# Nanobody design against a beta-galactosidase C-terminal domain

The target is the C-terminal domain of beta-galactosidase from Lactiplantibacillus plantarum, an enzyme that splits lactose. The binder is a 113-residue nanobody, numbered sequentially along its chain rather than by an antibody scheme.

Target sequence: MAARTDTDFLDAFYERLATSLALKPALPVIKANAKVSIQVRENATTRYYFVINFSHRPTTVTLEVPLRQIFENQVVSGKQDLASYGVQVYMMNK

Starting design: EVQLVESGGGVVQPGGSLRLSCVASRIDISSLYIAWYRQTPGNQRDWLATIINDLQIAYADSVKGRFTVSRDNAKNTVYLQMNSLRPEDTALYYCRDAFYGYWGQGTLVTVSS

Here is the predicted structure of the unmutated complex.
Amino acid sequence: MAARTDTDFLDAFYERLATSLALKPALPVIKANAKVSIQVRENATTRYYFVINFSHRPTTVTLEVPLRQIFENQVVSGKQDLASYGVQVYMMNK
Amino acid sequence: EVQLVESGGGVVQPGGSLRLSCVASRIDISSLYIAWYRQTPGNQRDWLATIINDLQIAYADSVKGRFTVSRDNAKNTVYLQMNSLRPEDTALYYCRDAFYGYWGQGTLVTVSS
């Protein structure tokens, strides 16, 4: 519970430590509605994004950075269509 | 810690142009992925554009064709060139590292007749 510790101090301390050790997770760069799952996996050189629409309604997602579509092997950005229950996989070099 | 500072805002008439600057300190800007955002009162920040390098630049549909991002490594600066400005472009404009940045104070752009 936040009342047992100074939440602001602990948050600041961990953020600074993570930044110093390069442990801070990257900010989200794919924006979507709540029915879209975005799973991020990475190795030392590459970051992968698995984007899944868990809705029967088509939607769009917004890529706020250029990303490579793995299956189409093309770099895309901005609004991307995502079909009902559709899946897209993107990658970028870190 | 990396610090990015926005500047170049001002008042322009519709159809006018402005160039905003995002200046980095303590690190080469060429090692950063710089994203531009803007915010109007009572709304969330809207993403506008992101530059990874001179060949990989993403734009939001709302500004594509009117706004251009460029980078000058010698001046450690990323620019947002805004052309054909409209009243709806009135906002507080921010730059940050796309993946690890924090929000700065921003620079105000007002487009009014």
């Amino acid at each position: 519970m936040a009342a047992r510790t100074d939440t602001d101090f602990l948050d600041a301390f961990y953020e600074r430590l993570a930044t110093s050790l390069a442990l801070k997770p990257a900010l989200p760069v794919i924006k979507a509605n709540a029915k879209v799952s975005i799973q991020v996996r990475e190795n030392a050189t590459t970051r992968y994004y698995f984007v899944i629409n868990f809705s029967h309604r088509p939607t769009t997602v917004t890529l706020e950075v250029p990303l490579r579509q793995i299956f189409e092997n093309q770099v895309v950005s901005g609004k991307q269509d995502l079909a009902s229950y559709g899946v897209q996989v993107y990658m970028m070099n870190k | 810690e990396v610090q990015l500072v926005e500047s170049g805002g001002g008042v322009v008439q519709p159809g006018g142009s402005l160039r905003l600057s995002c200046v980095a300190s303590r690190i080469d800007i060429s090692s950063l992925y710089i994203a531009w955002y803007r915010q109007t009162p009572g709304n969330q920040r809207d993403w506008l554009a992101t530059i990874i390098n001179d060949l990989q630049i993403a734009y939001a549909d709302s500004v594509k064709g009117r706004f251009t991002v460029s980078r000058d490594n010698a001046k450690n600066t990323v620019y947002l060139q805004m052309n054909s400005l409209r009243p709806e472009d009135t906002a507080l404009y921010y730059c940050r590292d796309a993946f690890y940045g924090y929000w700065g104070q921003g620079t105000l752009v007002t487009v009014s007749s």

The site on the target takes in a loop running from K24 to V29, a second loop carrying E64, V65 and P66, and strand residues including R47 and M92. It mixes hydrophobic side chains with charged groups and exposed backbone.

In the starting design, the binder's CDR3 meets the first loop through F99, Y100 and Y102. Its framework residues Y37 and W47 and its CDR2 residue T50 form hydrogen bonds with target E64. Binder I52 and A58 lie against target P66, and Y33 in CDR1 rests on target M92.

All structures and binding changes here are computed, not measured, and reflect how a structure prediction model rates each variant's interface. Each variant is compared with its parent, the best design up to that point.

## 1. N53P

N53P, in the binder's CDR2, is predicted to strengthen binding. Neither asparagine nor proline makes a steady contact with the target, so contacts do not explain the gain. Proline restricts the backbone and may help hold the loop in a useful shape. The mutation is carried forward, and this variant becomes the parent.

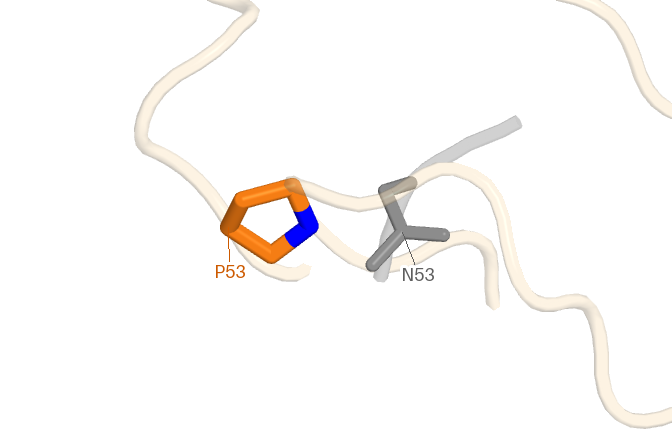
N53P with the old binder laid onto the new pose, the old side chain gray and the new one orange; target residues, blue in the close-ups, are too distant to be drawn here. Only one of the repeated predictions is pictured each time, with dashes for its possible hydrogen bonds; a bond that most other predictions lack is treated as absent in the text.

## 2. R96K

With R96K in CDR3, predicted affinity is far lower. The arginine only grazes target L27, and the lysine grazes P28 instead, but the whole pose shifts. Binder F99 loses its packing on target A26 and V29 and its backbone hydrogen bond to L27. Binder Y33 and Y37 gain packing elsewhere, apparently too little to compensate. Since the charge is unchanged, arginine's shape or hydrogen bonding may be what positions CDR3. The parent keeps R96.

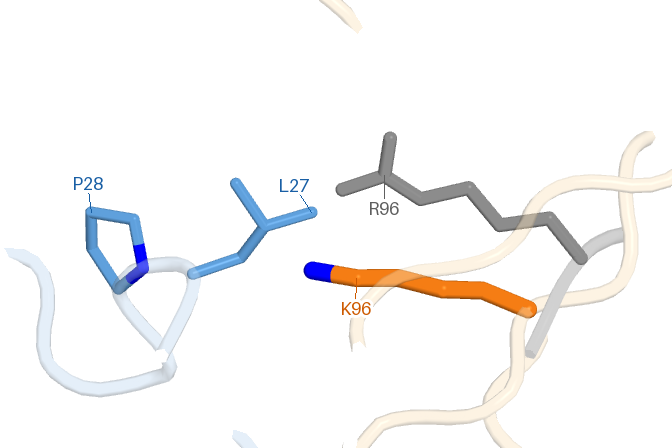
R96K with target L27 and P28.

## 3. F99L

The CDR3 variant F99L scores far below the parent. Phenylalanine packs against target A26, V29, V65 and M92, while its backbone bonds to that of L27. Leucine retains the backbone bond and the M92 contact but gives up the rest, although binder Y33 now reaches V65. Hydrophobic character alone seems insufficient, as this patch appears to need the broad ring to span it. F99 stays.

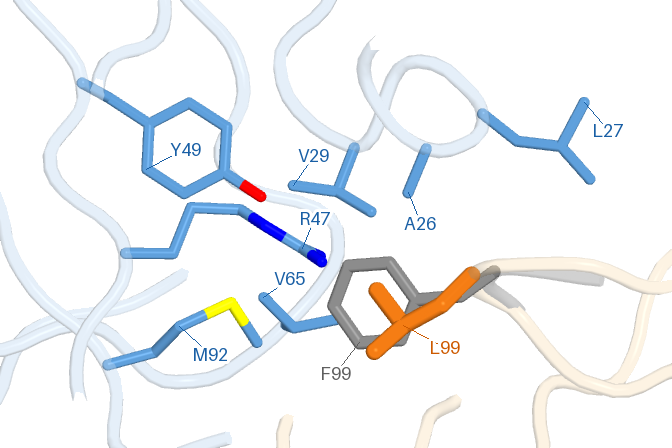
F99L with target residues including A26, L27, V29, V65 and M92.

## 4. L32E

L32E, in CDR1, is expected to make a much weaker binder. The leucine has no steady target contact, yet with glutamate the model cannot place the nanobody reliably. No lost contact accounts for this. One possibility is that leucine supports the binder's own loops in a way a charged side chain cannot. The mutation is dropped.

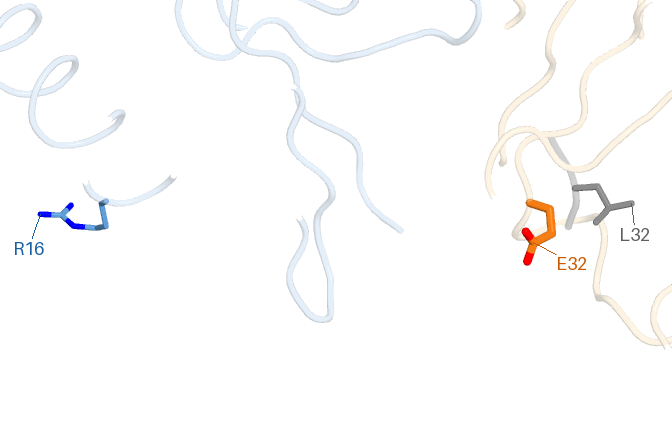
L32E with target R16.

## 5. F99N

The F99N variant is predicted to bind far more weakly. It has no dependable pose, so its contacts cannot be read. Asparagine is small and polar, and is presumably a poor substitute for a ring that lies across target A26, V29, V65 and M92. The parent is unchanged.

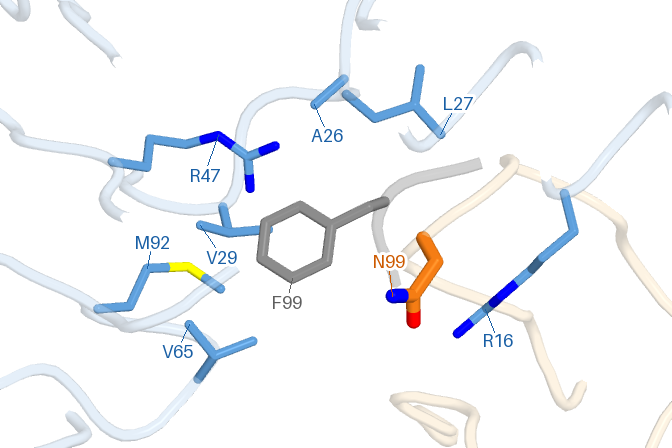
F99N laid onto the parent's pose, with target residues including A26, V29, V65 and M92.

## 6. Y100W

Y100W, in CDR3, lowers predicted affinity sharply. In the parent, the tyrosine packs on target P25 and A26 and forms a hydrogen bond with target R47. Tryptophan preserves that packing but loses the bond. This suggests that an aromatic ring is not enough here, and that tyrosine's hydrogen bonding or its exact fit matters. Y100 is retained.

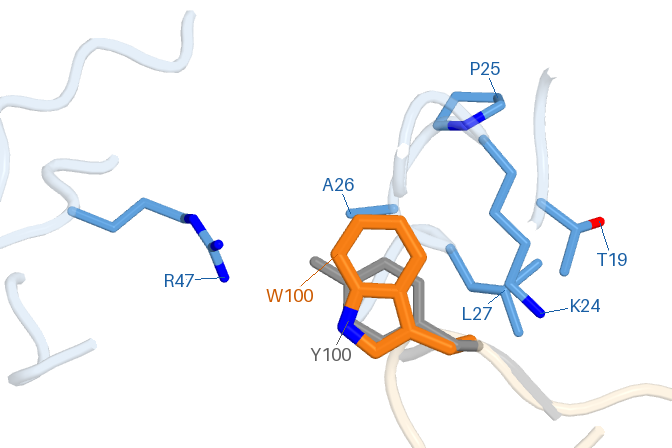
Y100W with target residues including P25, A26 and R47.

## 7. F99S

F99S is predicted to weaken binding greatly. As with asparagine, the model finds no convincing arrangement of the complex. Serine removes the whole ring and offers only a hydroxyl, which probably leaves the target's hydrophobic patch around V29 and M92 uncovered. The variant is set aside.

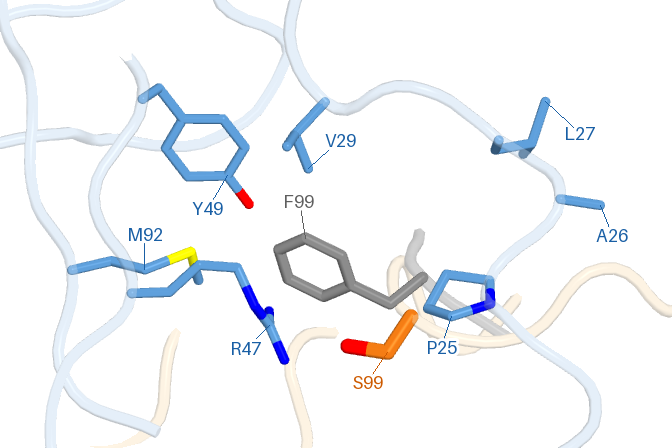
F99S with target residues including A26, L27, V29 and M92.

## 8. L32V

The L32V variant scores well below the parent, by a large margin. It too has no reliable pose, and again there is no steady leucine contact whose loss would explain that. Valine is hydrophobic, so the charge of glutamate cannot be the whole story at this position. Leucine's length and shape may matter for packing within the nanobody, and it remains in place.

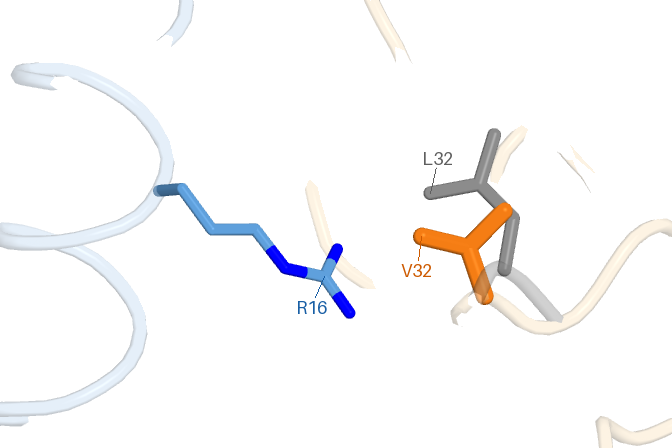
L32V laid onto the parent's pose, with target R16.

## 9. F99M

Predicted affinity falls steeply with F99M. The pose shifts, and methionine packs on target R47, M92 and K94, with a backbone hydrogen bond to R47. Phenylalanine's contacts with target A26, L27, V29 and V65 are gone. Binder Y33 and Y37 gain packing, but W47 leaves target G78 and Y100 leaves target A26. A flexible chain seems unable to hold CDR3 against the target loop as the rigid ring does. The parent keeps F99.

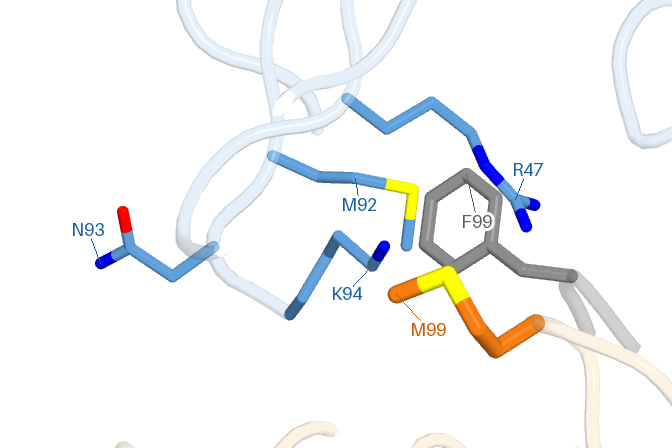
F99M with the old binder laid onto the new pose, showing target R47, M92, N93 and K94.

## 10. R96I

R96I is expected to give a far weaker binder. Arginine's only contact is a faint one with target L27, yet the isoleucine variant cannot be placed with confidence. Together with the lysine result, this points to a structural role for arginine that neither a similar charge nor a branched hydrophobic group can fill. The mutation is not kept.

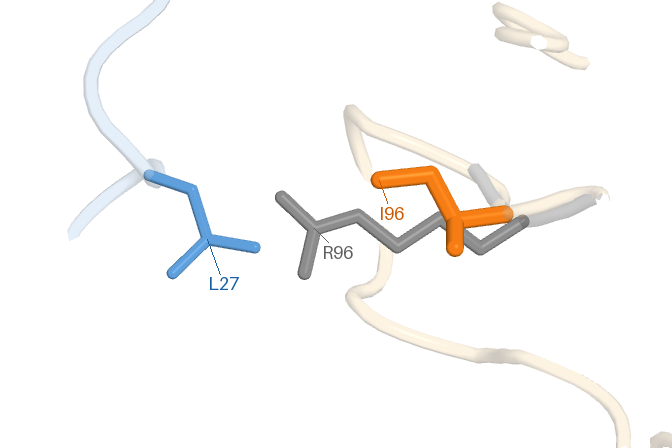
R96I laid onto the parent's pose, with target L27.

## 11. D97T

The CDR3 variant D97T is predicted to bind much more weakly. Aspartate has no steady target contact and the variant has no trustworthy pose, so contacts offer no explanation. Aspartate often stabilizes loops through hydrogen bonds or salt bridges, and it may help present binder F99 and Y100 in this way. D97 stays.

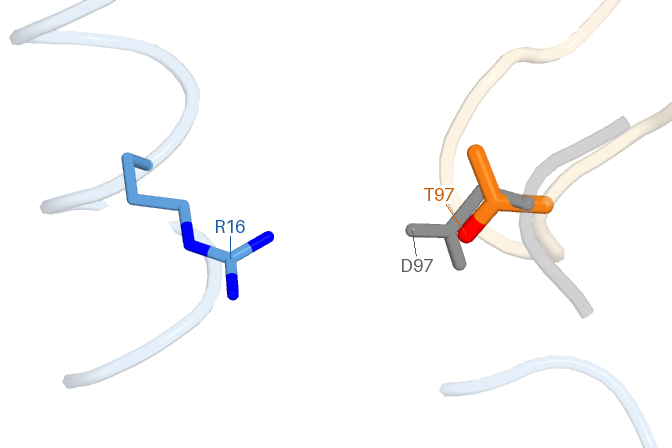
D97T laid onto the parent's pose, with target R16.

## 12. Y100D

Y100D scores far below the parent. A negative charge might seem a good partner for target R47, but the aspartate makes no bond to it and merely brushes target L27. Tyrosine's packing on target P25 and A26 disappears, and binder F99 also loses A26, while Y33 picks up target V65. Aspartate is probably too short to do either of tyrosine's jobs. The parent is unchanged.

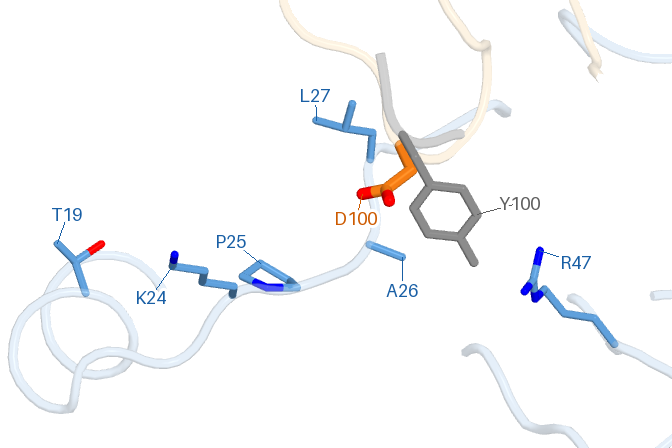
Y100D with target residues including P25, A26, L27 and R47.

## 13. A58K

With A58K in CDR2, the nanobody is predicted to bind far more weakly. The parent's alanine sits against target V65 and P66, whereas the lysine variant has no settled pose. A long, charged side chain probably cannot fit where a methyl group already meets the target's hydrophobic residues. The mutation is discarded.

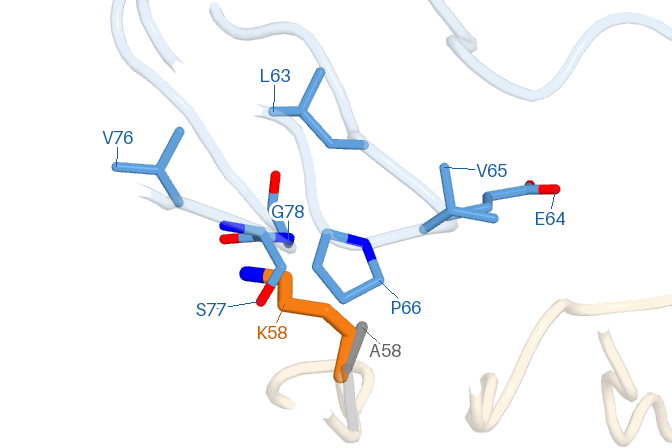
A58K laid onto the parent's pose, with target residues including E64, V65, P66 and S77.

## 14. F99H

F99H greatly weakens predicted binding. The model cannot position this variant reliably, even though histidine keeps a flat aromatic ring. That ring is smaller and more polar than phenylalanine's. Taken with the other substitutions here, the result suggests that the patch around target V29 and M92 favors size, flatness and hydrophobicity together. F99 is retained.

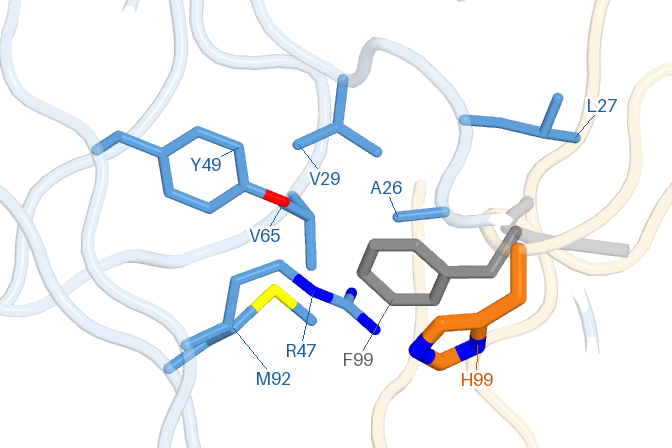
F99H with target residues including A26, V29, V65 and M92.

## 15. Y100K

The Y100K variant is expected to be a much weaker binder. Lysine makes no steady contact, forfeiting the packing on target P25 and A26 and the hydrogen bond to R47. Binder F99 also loses target A26 and its backbone bond to L27. Repulsion from target K24 and R47 may contribute, but tryptophan, aspartate and lysine all lack tyrosine's bond to R47, which is the likelier common thread. Y100 stays.

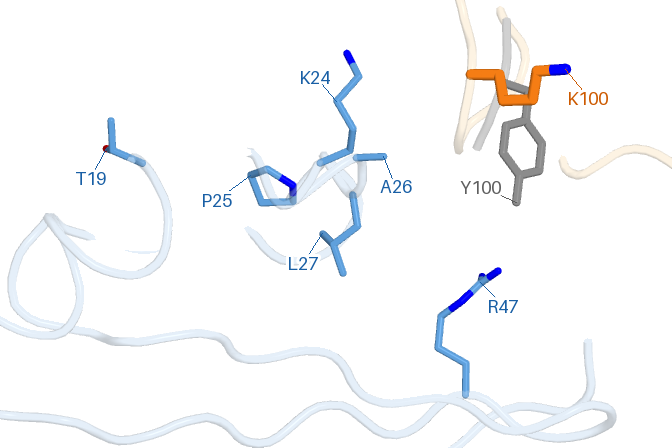
Y100K with target residues including K24, P25, A26 and R47.

## 16. A58G

A58G raises predicted affinity above the parent's. Alanine's packing on target V65 and P66 gives way to light contact between glycine and target P66 and S77. Other binder residues gain packing: Y33 on target V65, Y37 on E64 and T50 on P66. Removing the methyl group may let this face of the nanobody settle closer, which also fits the lysine result. The new parent carries N53P and A58G.

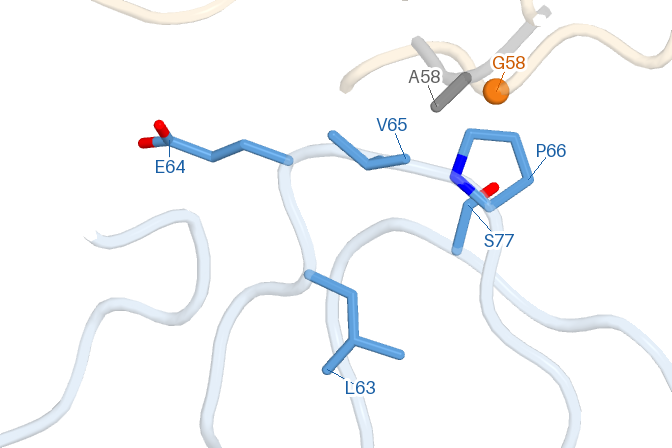
A58G with target L63, E64, V65, P66 and S77.

## 17. I52T

The CDR2 variant I52T is predicted to bind more tightly. Threonine packs on target P66 just as isoleucine does, and binder Q56 now packs there too. Both side chains branch at the beta carbon, but threonine is smaller and may leave room for the glutamine to approach. I52T joins N53P and A58G in the parent.

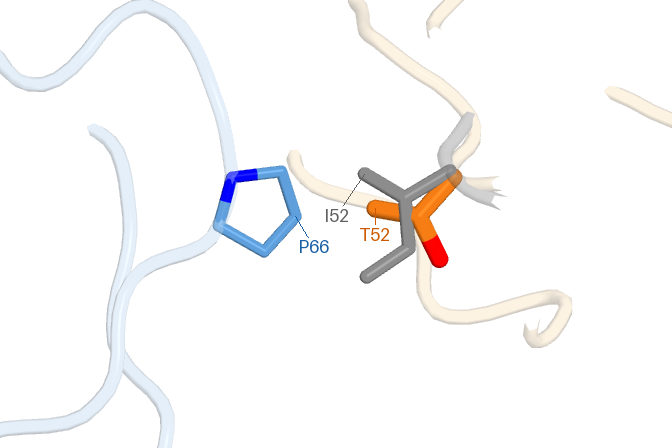
I52T with the old binder laid onto the new pose, showing target P66.

## 18. R96K

R96K, now made in the parent with the altered CDR2, scores below it. The light contact again moves from target L27 to P28. Binder F99 loses its packing on target A26, and Y100 loses its hydrogen bonds to target K24 and R47. The drop is smaller than in the earlier background, but it likewise suggests that arginine keeps the CDR3 aromatics aligned. R96 is kept.

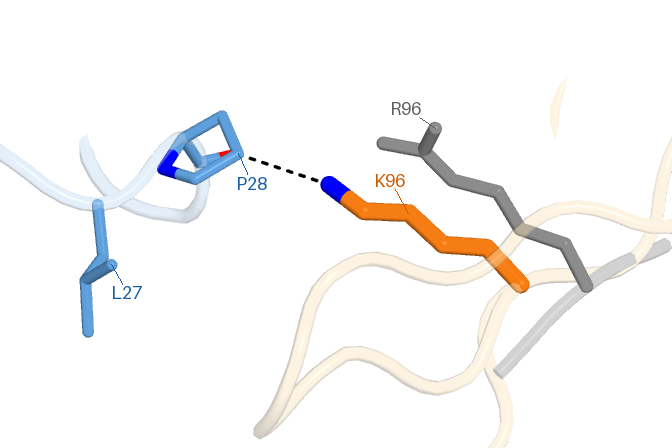
R96K with target L27 and P28.

## 19. I57V

I57V, in CDR2, is predicted to weaken binding. Both side chains only skim target P66, and the changes appear farther away. Binder F99 gives up target A26, V29 and the backbone bond to L27, and instead packs on and bonds to target R47, while binder Y33 gains packing on target N93. The local contacts do not explain how losing a methyl group has this effect. The parent keeps I57.

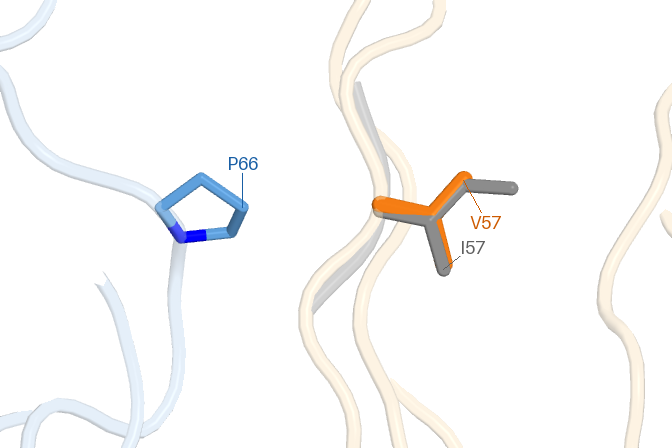
I57V with target P66.

## The best design

The best design carries I52T, N53P and A58G, all in CDR2. It is predicted to bind far more tightly than the starting design, and its interface is modelled with confidence.

Final design: EVQLVESGGGVVQPGGSLRLSCVASRIDISSLYIAWYRQTPGNQRDWLATITPDLQIGYADSVKGRFTVSRDNAKNTVYLQMNSLRPEDTALYYCRDAFYGYWGQGTLVTVSS

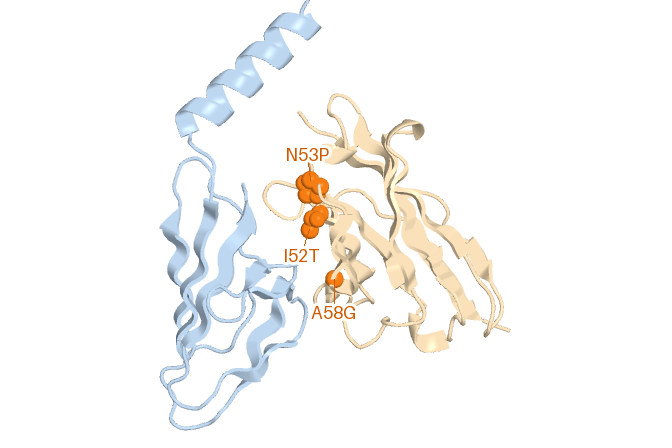
The final complex, with the target in pale blue, the binder in pale orange and the side chains that differ from the start as orange spheres.

## What this target wants from a binder

The predictions favor phenylalanine at binder position 99, covering target A26, V29, V65 and M92 and pairing its backbone with L27. Beside it they favor tyrosine at 100, which packs along the same target loop and forms hydrogen bonds with K24 and R47. Binder Y102 also bonds to K24.

Around target E64, V65 and P66, they favor compact CDR2 side chains, namely glycine at 58 and threonine at 52, supported by proline at 53. Binder Y37, W47 and T50 form hydrogen bonds with target E64, Y33 packs on V65 and M92 and bonds to the backbone of N93, and Q56 lies against P66 and V75. These supporting positions were not mutated, so their modelled contacts are the only evidence for their roles.

The predictions disfavor aliphatic or polar replacements for F99, tryptophan or charged residues in place of Y100, and a long charged side chain at 58. They also favor leaving binder L32, I57, R96 and D97 alone. These residues touch the target little or not at all, yet every substitution tried there lowers predicted affinity, possibly because they shape the loops that do make contact.